How can one small protein satisfy both a cluster of charged side chains and the greasy patch beside it? That is the problem at this site on human nucleoside diphosphate kinase B. Charged groups need polar partners to replace the water they lose, while nonpolar surfaces need a close fit.

The target sequence is: MANLERTFIAIKPDGVQRGLVGEIIKRFEQKGFRLVAMKFLRASEEHLKQHYIDLKDRPFFPGLVKYMNSGPVVAMVWEGLNVVKTGRVMLGETNPADSKPGTIRGDFCIQVGRNIIHGSDSVKSAEKEISLWFKPEELVDYKSCAHDWVYE

The starting design, a 72-residue minibinder that meets the site with two helices, is: SEAEREAAEYRRQLAAAQAFAAELLRMMARVREEMARNGPTRETEEYYNMLDTDLSSIPGAIAWFREQLARQ

A model of the two together, with the target as the first chain:
Amino acid sequence: MANLERTFIAIKPDGVQRGLVGEIIKRFEQKGFRLVAMKFLRASEEHLKQHYIDLKDRPFFPGLVKYMNSGPVVAMVWEGLNVVKTGRVMLGETNPADSKPGTIRGDFCIQVGRNIIHGSDSVKSAEKEISLWFKPEELVDYKSCAHDWVYE
Amino acid sequence: SEAEREAAEYRRQLAAAQAFAAELLRMMARVREEMARNGPTRETEEYYNMLDTDLSSIPGAIAWFREQLARQ
Repeated sequence: MANLERTFIAIKPDGVQRGLVGEIIKRFEQKGFRLVAMKFLRASEEHLKQHYIDLKDRPFFPGLVKYMNSGPVVAMVWEGLNVVKTGRVMLGETNPADSKPGTIRGDFCIQVGRNIIHGSDSVKSAEKEISLWFKPEELVDYKSCAHDWVYE
Repeated sequence: SEAEREAAEYRRQLAAAQAFAAELLRMMARVREEMARNGPTRETEEYYNMLDTDLSSIPGAIAWFREQLARQ
């Protein structure tokens, strides 16, 4: 069921510190995606080691974990048709200088080291990231009253 | 000293992060050129997205390493 697809979106510490949480949520809601879960936390180093496990053997891995542990993040799950691909389009390019106006990074970011947000790169990665960051009971089961106005 | 060892470790991690980011950017450029020439496939799009995801927090880590070194 492609229109019930889910993605993981995380606002990084720089996005939180810049006060962009509300604006980012607004963009996903205005697109018509459904919020399924959200939490505000300081992620532990152990948790971040699991999130970045594919990079565990890289020499910079310890510092990457410390960097991402350095401030709070907002973790979110969003649902909708093609939300993984559309979510990444909405984020813009990793380098904000390459990001088009209208994208989150294009509108709010200048330098690549402050690109504020993460989105899952595939459905498989989204499933892994969602399960890592949220227990099943933290995913909220509710029906959106707007569904029939967003979808045919 | 401990401070000197910590700074040396951050410099090593910084250099490694810079090298990794540069390699990812080269690979992404090659994949993008392939897709422009031959059209995207599911495999090339997924590969590009994987590289982009691997890259996405590395520049922030680089900036963070520099900030740590500047505080020495």

All structures and binding effects here are computed rather than measured, so they may be mistaken. Each trial makes swaps in the current lead, the best binder so far.

What happens when we swap glutamate 9 to aspartate, threonine 53 to asparagine, serine 57 to alanine and phenylalanine 65 to leucine? The set is expected to hurt slightly, so the starting design stays. Binder Asn53 adds a hydrogen bond to the backbone of target Gly119, but Ala57 cannot keep serine's bonds to target Lys12 and Tyr52, and Leu65 loses the packing against target Phe60. Binder position 9 makes no lasting contact either way.

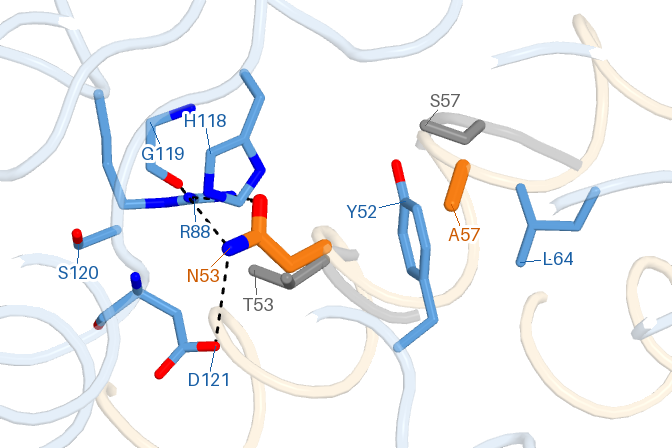
Threonine 53 to asparagine and serine 57 to alanine near target Tyr52, Arg88 and Gly119, with old side chains gray, new ones orange and target residues blue. Throughout, dashed lines are the polar contacts of just the one model drawn; the text counts only contacts that most of the models share.

And if threonine 53 to asparagine comes with alanine 63 to glycine? This pair is expected to help slightly and becomes the current lead. Binder Asn53 keeps threonine's hydrogen bonds to target Arg88 and Asp121, and its longer amide again reaches Gly119. Binder Ala63 only grazes target Arg114, and glycine gives that up. The extra bond is a plausible cause, though neither swap is tested alone.

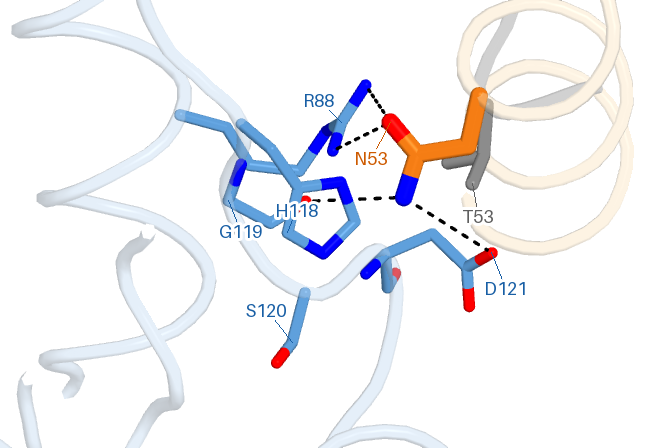
Threonine 53 to asparagine beside target Arg88, Gly119 and Asp121.

What do you make of alanine 16 to lysine with alanine 61 to tryptophan? They are expected to hurt greatly and are dropped. Binder Ala16 rests against target Pro59, and Ala61 against target Leu64 and Tyr67. The variant cannot be placed reliably on the target, so crowding by the larger side chains is only a guess.

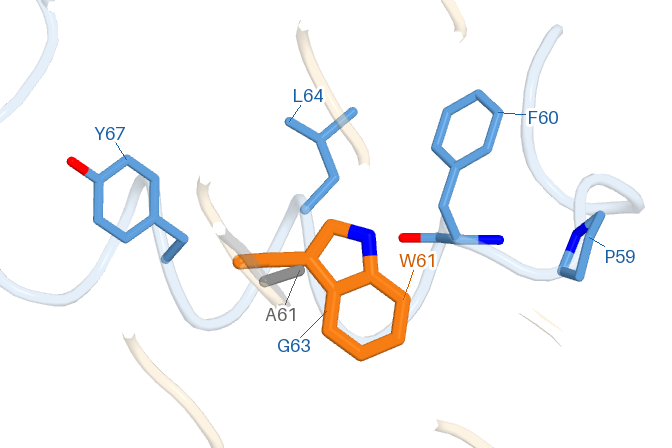
Alanine 61 to tryptophan with target Phe60, Leu64 and Tyr67.

How about alanine 17 to valine and serine 57 to glutamine? This trial is also expected to hurt greatly, and the current lead stands. Binder Gln57 keeps the bond to target Lys12 but trades the one to Tyr52 for packing against Phe60 and Leu64. Binder Val17 adds contact with target Pro59, while its neighbours Gln13 and Ala16 lose their contacts, suggesting that added bulk displaces the first helix.

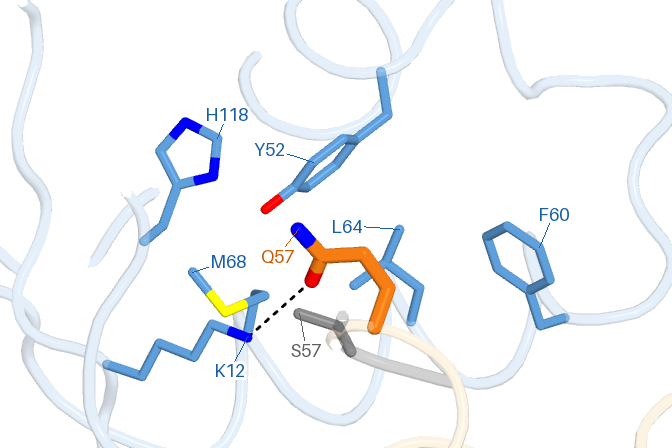
Serine 57 to glutamine among target Lys12, Tyr52, Phe60 and Leu64.

Where do serine 57 to alanine and proline 59 to glutamate take us? They are expected to help, and both are carried forward. Binder Ala57 gives up two hydrogen bonds and lies against target Tyr52. Binder Glu59 touches target Val112 just as proline does, and elsewhere binder Glu23 gains a salt bridge to target Arg58. Proline lacks the backbone hydrogen that helices use for bonding, so removing it may steady the second helix.

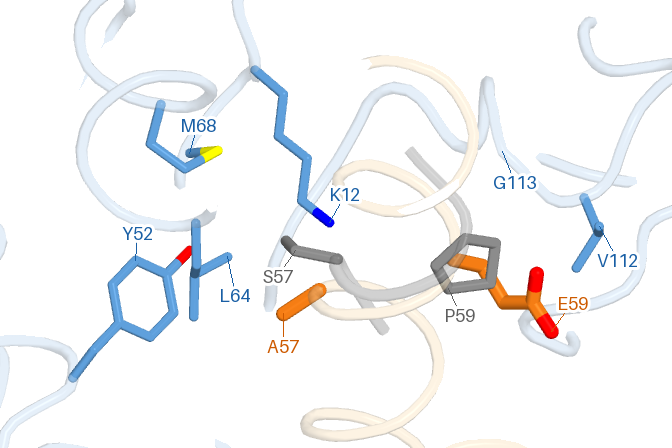
Serine 57 to alanine and proline 59 to glutamate near target Tyr52 and Val112.

What if we return asparagine 53 to threonine and alanine 57 to serine? Little change is expected, and the current lead stays. Binder Thr53 keeps the bond to target Arg88 but loses Gly119, while binder Ser57 only brushes its target neighbours. Since both earlier swaps can be undone together, removing the proline looks a likelier source of the preceding gain.

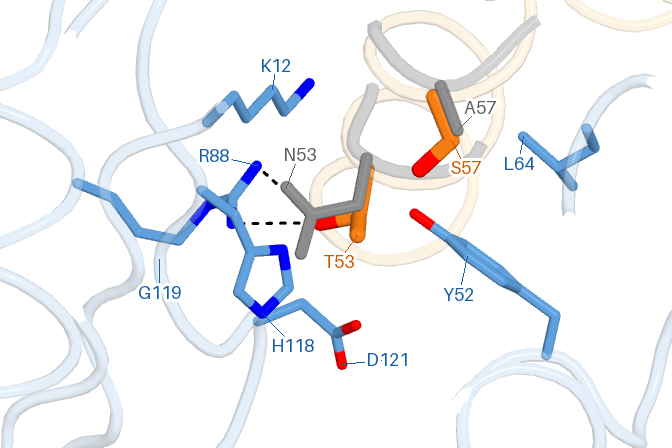
Asparagine 53 to threonine and alanine 57 to serine near target Tyr52 and Arg88.

How does the binder take tyrosine 48 to phenylalanine with alanine 61 to valine? The pair is expected neither to help nor to hurt, and is set aside. Without its hydroxyl, binder residue 48 loses a hydrogen bond to target Glu93. Valine extends alanine's contact with target Leu64 to Tyr67, so loss and gain may cancel.

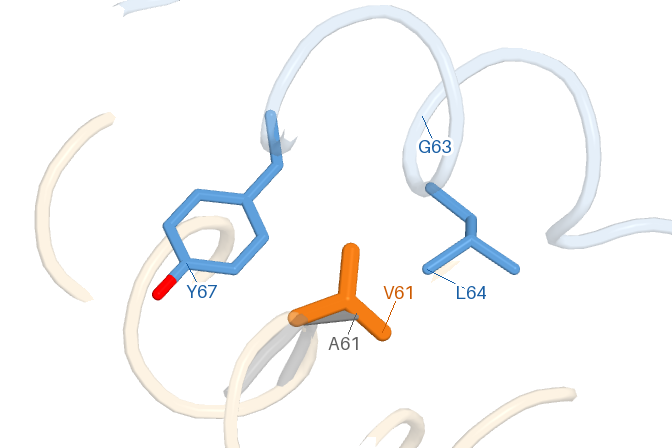
Alanine 61 to valine beside target Gly63, Leu64 and Tyr67.

What follows from alanine 61 to leucine and phenylalanine 65 to asparagine? Predicted binding stays about level, and neither is kept. Binder Asn65 abandons the ring's contacts with target Phe60 and Gly63, but binder Leu61 now reaches those same residues. One helical turn apart, the two positions may be able to cover for each other.

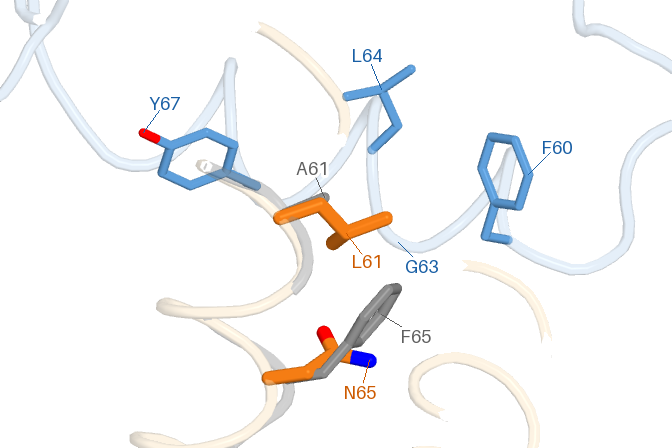
Alanine 61 to leucine and phenylalanine 65 to asparagine near target Phe60 and Gly63.

What would you expect from methionine 50 to lysine and glutamate 67 to threonine? They are expected to make little difference, so the current lead remains. Binder Lys50 gains a salt bridge to target Asp54 and still touches Asp121, while binder Thr67 forfeits the bridge to target Arg114. The exchange of charge pairs appears roughly even.

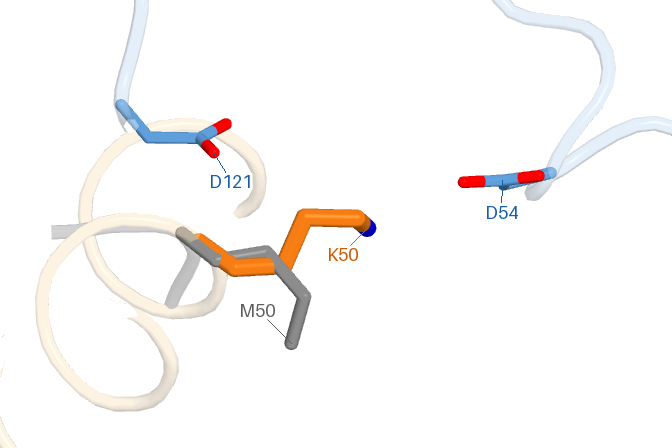
Methionine 50 to lysine beside target Asp54 and Asp121.

And alanine 29 to glycine, tyrosine 47 to histidine, asparagine 53 to threonine and phenylalanine 65 to leucine? The expected effect is neutral, and none is adopted. Binder positions 29 and 47 have no stable target contact. Threonine exchanges the bond to target Gly119 for contacts with Asp121, and leucine loses target Phe60, a loss apparently tolerable in this combination.

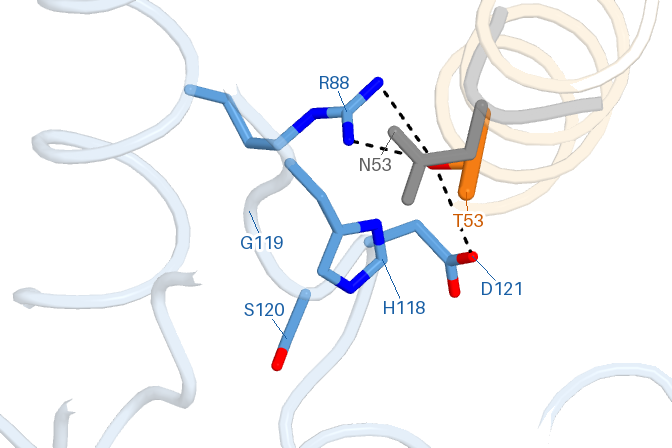
Asparagine 53 to threonine with target Arg88, Gly119 and Asp121.

What comes of glutamine 13 to isoleucine, aspartate 52 to threonine, serine 56 to tyrosine and alanine 61 to methionine? Together they are expected to hurt, and are discarded. Binder Tyr56 and Met61 both touch more of the target. However, binder Thr52 loses aspartate's salt bridge to target Arg88 and its bonds to Thr94, and binder Ile13 cannot bond to the backbone of target Gly63. Extra packing seems a poor substitute for these polar links.

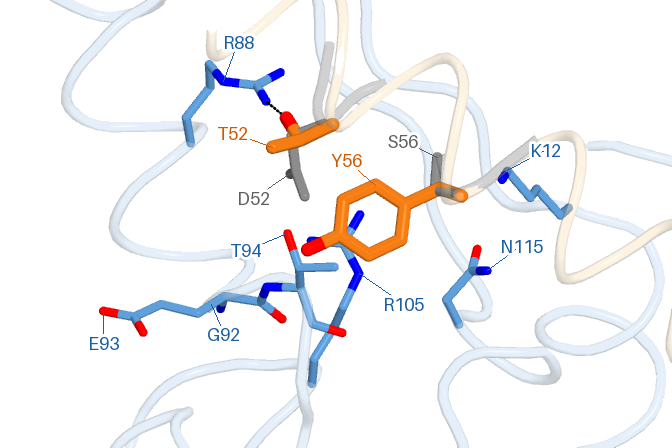
Serine 56 to tyrosine and aspartate 52 to threonine near target Arg88, Thr94 and Arg105.

How do glutamate 59 to lysine and phenylalanine 65 to leucine fare? We can expect them to hurt, so the current lead holds. Binder Lys59 still touches target Val112, and leucine again loses target Phe60. Because that leucine is tolerated in another combination, a positive charge near this arginine-rich site may be partly responsible, although the contacts show no direct repulsion.

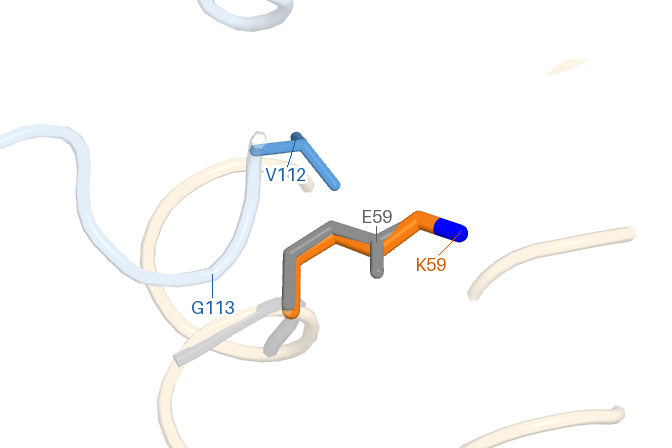
Glutamate 59 to lysine beside target Val112 and Gly113.

What about aspartate 52 to serine, aspartate 54 to lysine, serine 56 to asparagine and phenylalanine 65 to asparagine? This combination is expected to hurt and is left behind. Binder Ser52 still bonds to target Thr94 but has no charge for Arg88. Binder Asn56 finds hydrogen bonds, Lys54 only skims the target, and Asn65 loses the ring's packing. Both trials that remove binder Asp52 suffer, which suggests its carboxylate matters.

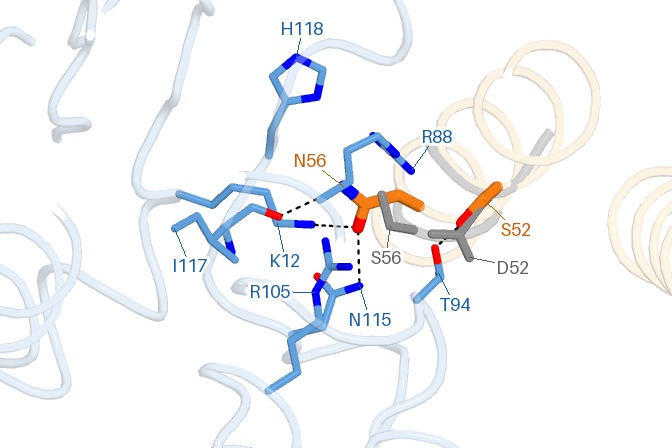
Serine 56 to asparagine and aspartate 52 to serine among target Lys12, Arg88, Thr94 and Asn115.

Where do glutamine 13 to leucine and asparagine 49 to tryptophan leave us? About where we are in predicted binding, with the same current lead. Binder Leu13 replaces a hydrogen bond to target Gly63 with packing. Binder Trp49 lies against target Lys85, Arg88 and Asp121 but loses a backbone bond to Arg88. Here nonpolar contact may compensate.

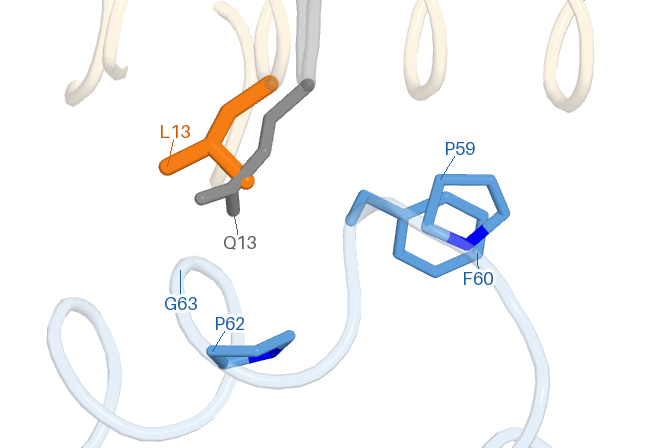
Glutamine 13 to leucine beside target Phe60 and Gly63.

What is the effect of tyrosine 10 to glutamine, glutamate 46 to glutamine, methionine 50 to histidine and tryptophan 64 to tyrosine? No real shift is expected, and none is retained. Most contacts survive: binder Tyr64 lies against target Lys66 and Tyr67, though no longer Gly63; Gln46 still meets target Ser122; and His50 adds a bond to target Asp121. Binder position 10 has little contact to lose.

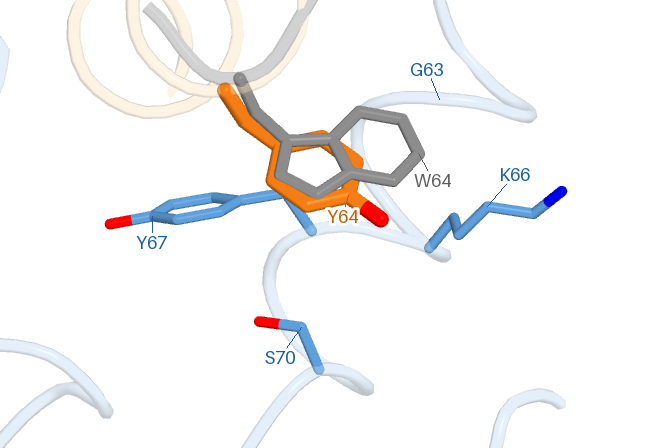
Tryptophan 64 to tyrosine near target Gly63, Lys66 and Tyr67.

What if we swap leucine 55 to tyrosine and serine 56 to arginine? Binding is expected to stay much the same, so neither goes forward. Binder Tyr55 adds contact with target Val112. Binder Arg56 trades serine's bond to target Lys12 for bonds to the backbone of target Glu93 and Thr94, but sits near the like charge of target Arg105, which may offset the gains.

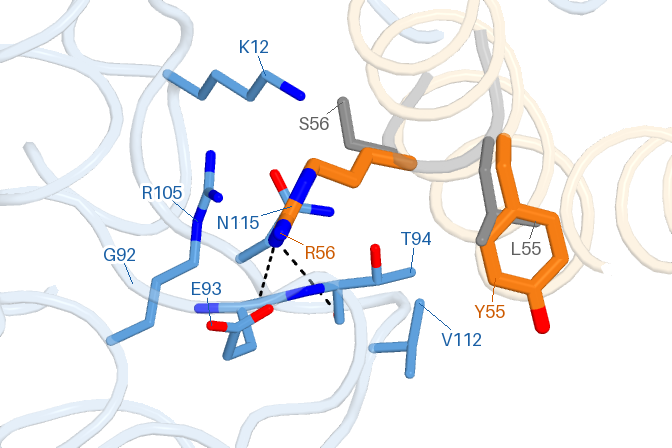
Serine 56 to arginine and leucine 55 to tyrosine near target Thr94, Arg105 and Val112.

How would you judge alanine 29 to glycine, aspartate 54 to lysine, isoleucine 58 to threonine and alanine 61 to valine? These are expected to help slightly, and all join the current lead. Binder Val61 covers target Phe60 and Gly63 as well as Leu64, and binder Lys54 settles against target Leu55, which aspartate hardly reaches. Binder Thr58 keeps contact with target Phe60, while Gly29 stays off the interface. Fuller nonpolar coverage may explain the gain, but no swap earns sole credit.

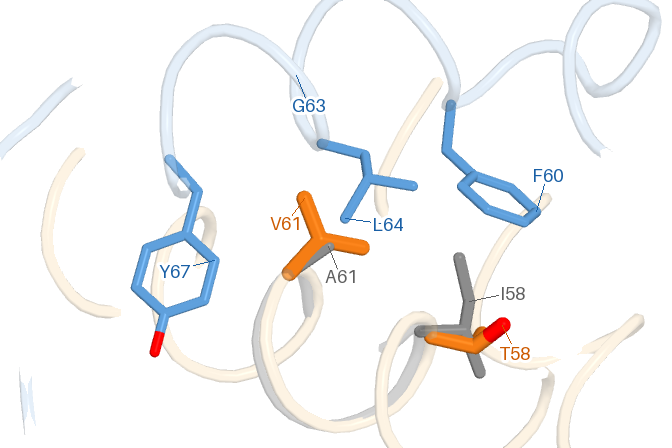
Alanine 61 to valine and isoleucine 58 to threonine beside target Phe60, Gly63 and Leu64.

And what of phenylalanine 20 to tyrosine with glutamate 59 to methionine? They are expected to leave binding about unchanged and are not kept. Either ring rests against target Leu55, Arg58 and Phe60, and methionine preserves the contact with target Val112. Binder position 59 therefore seems not to require a negative charge.

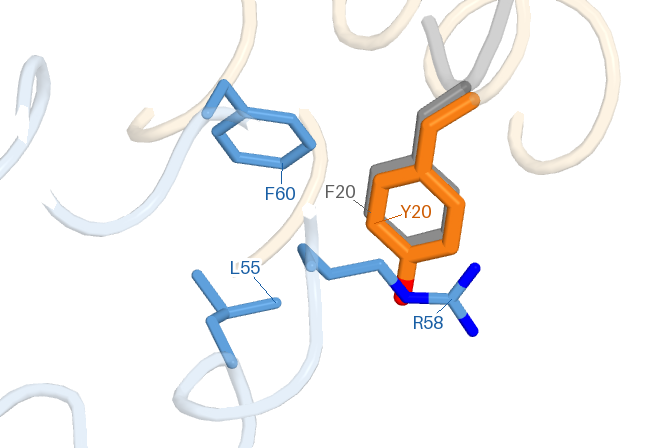
Phenylalanine 20 to tyrosine with target Leu55, Arg58 and Phe60.

The best design overall comes from the seventeenth trial and carries Gly29, Asn53, Lys54, Ala57, Thr58, Glu59, Val61 and Gly63. It is predicted to bind far better than the start, with a confidently modelled interface.

Its sequence is: SEAEREAAEYRRQLAAAQAFAAELLRMMGRVREEMARNGPTRETEEYYNMLDNKLSATEGVIGWFREQLARQ

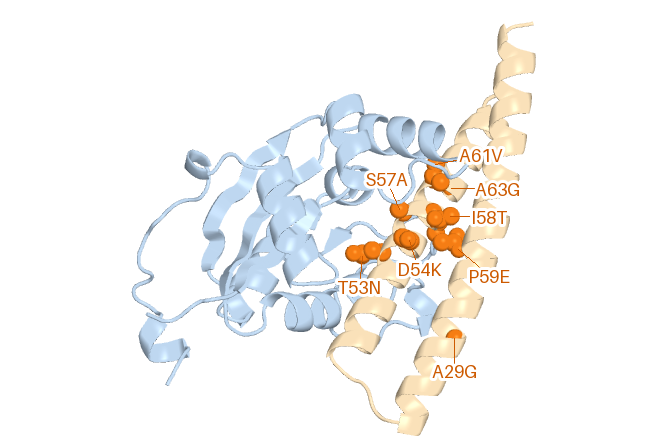
The final complex, with the target pale blue, the binder pale orange and side chains that differ from the start as orange spheres.

So what does this target want? In the charged region, the predictions favor a carboxylate at binder position 52, which in the final design pairs with target Arg88 and Arg105 and bonds to Thr94. Beside it, binder position 53 suits a compact hydrogen-bonding residue, either asparagine or threonine, and position 57 suits something small, alanine or serine.

Over the greasy patch around target Phe60 and Leu64, the predictions favor broad, close-fitting cover: aromatic rings at binder positions 20 and 64, alanines at 16 and 17, and a modest nonpolar side chain such as valine at 61, supported by phenylalanine at 65.

They disfavor losing the acid at binder position 52, placing proline or lysine at 59, enlarging 16, 17 or 57, and putting tryptophan at 61. Each of these warnings is an inference from swaps made in combination.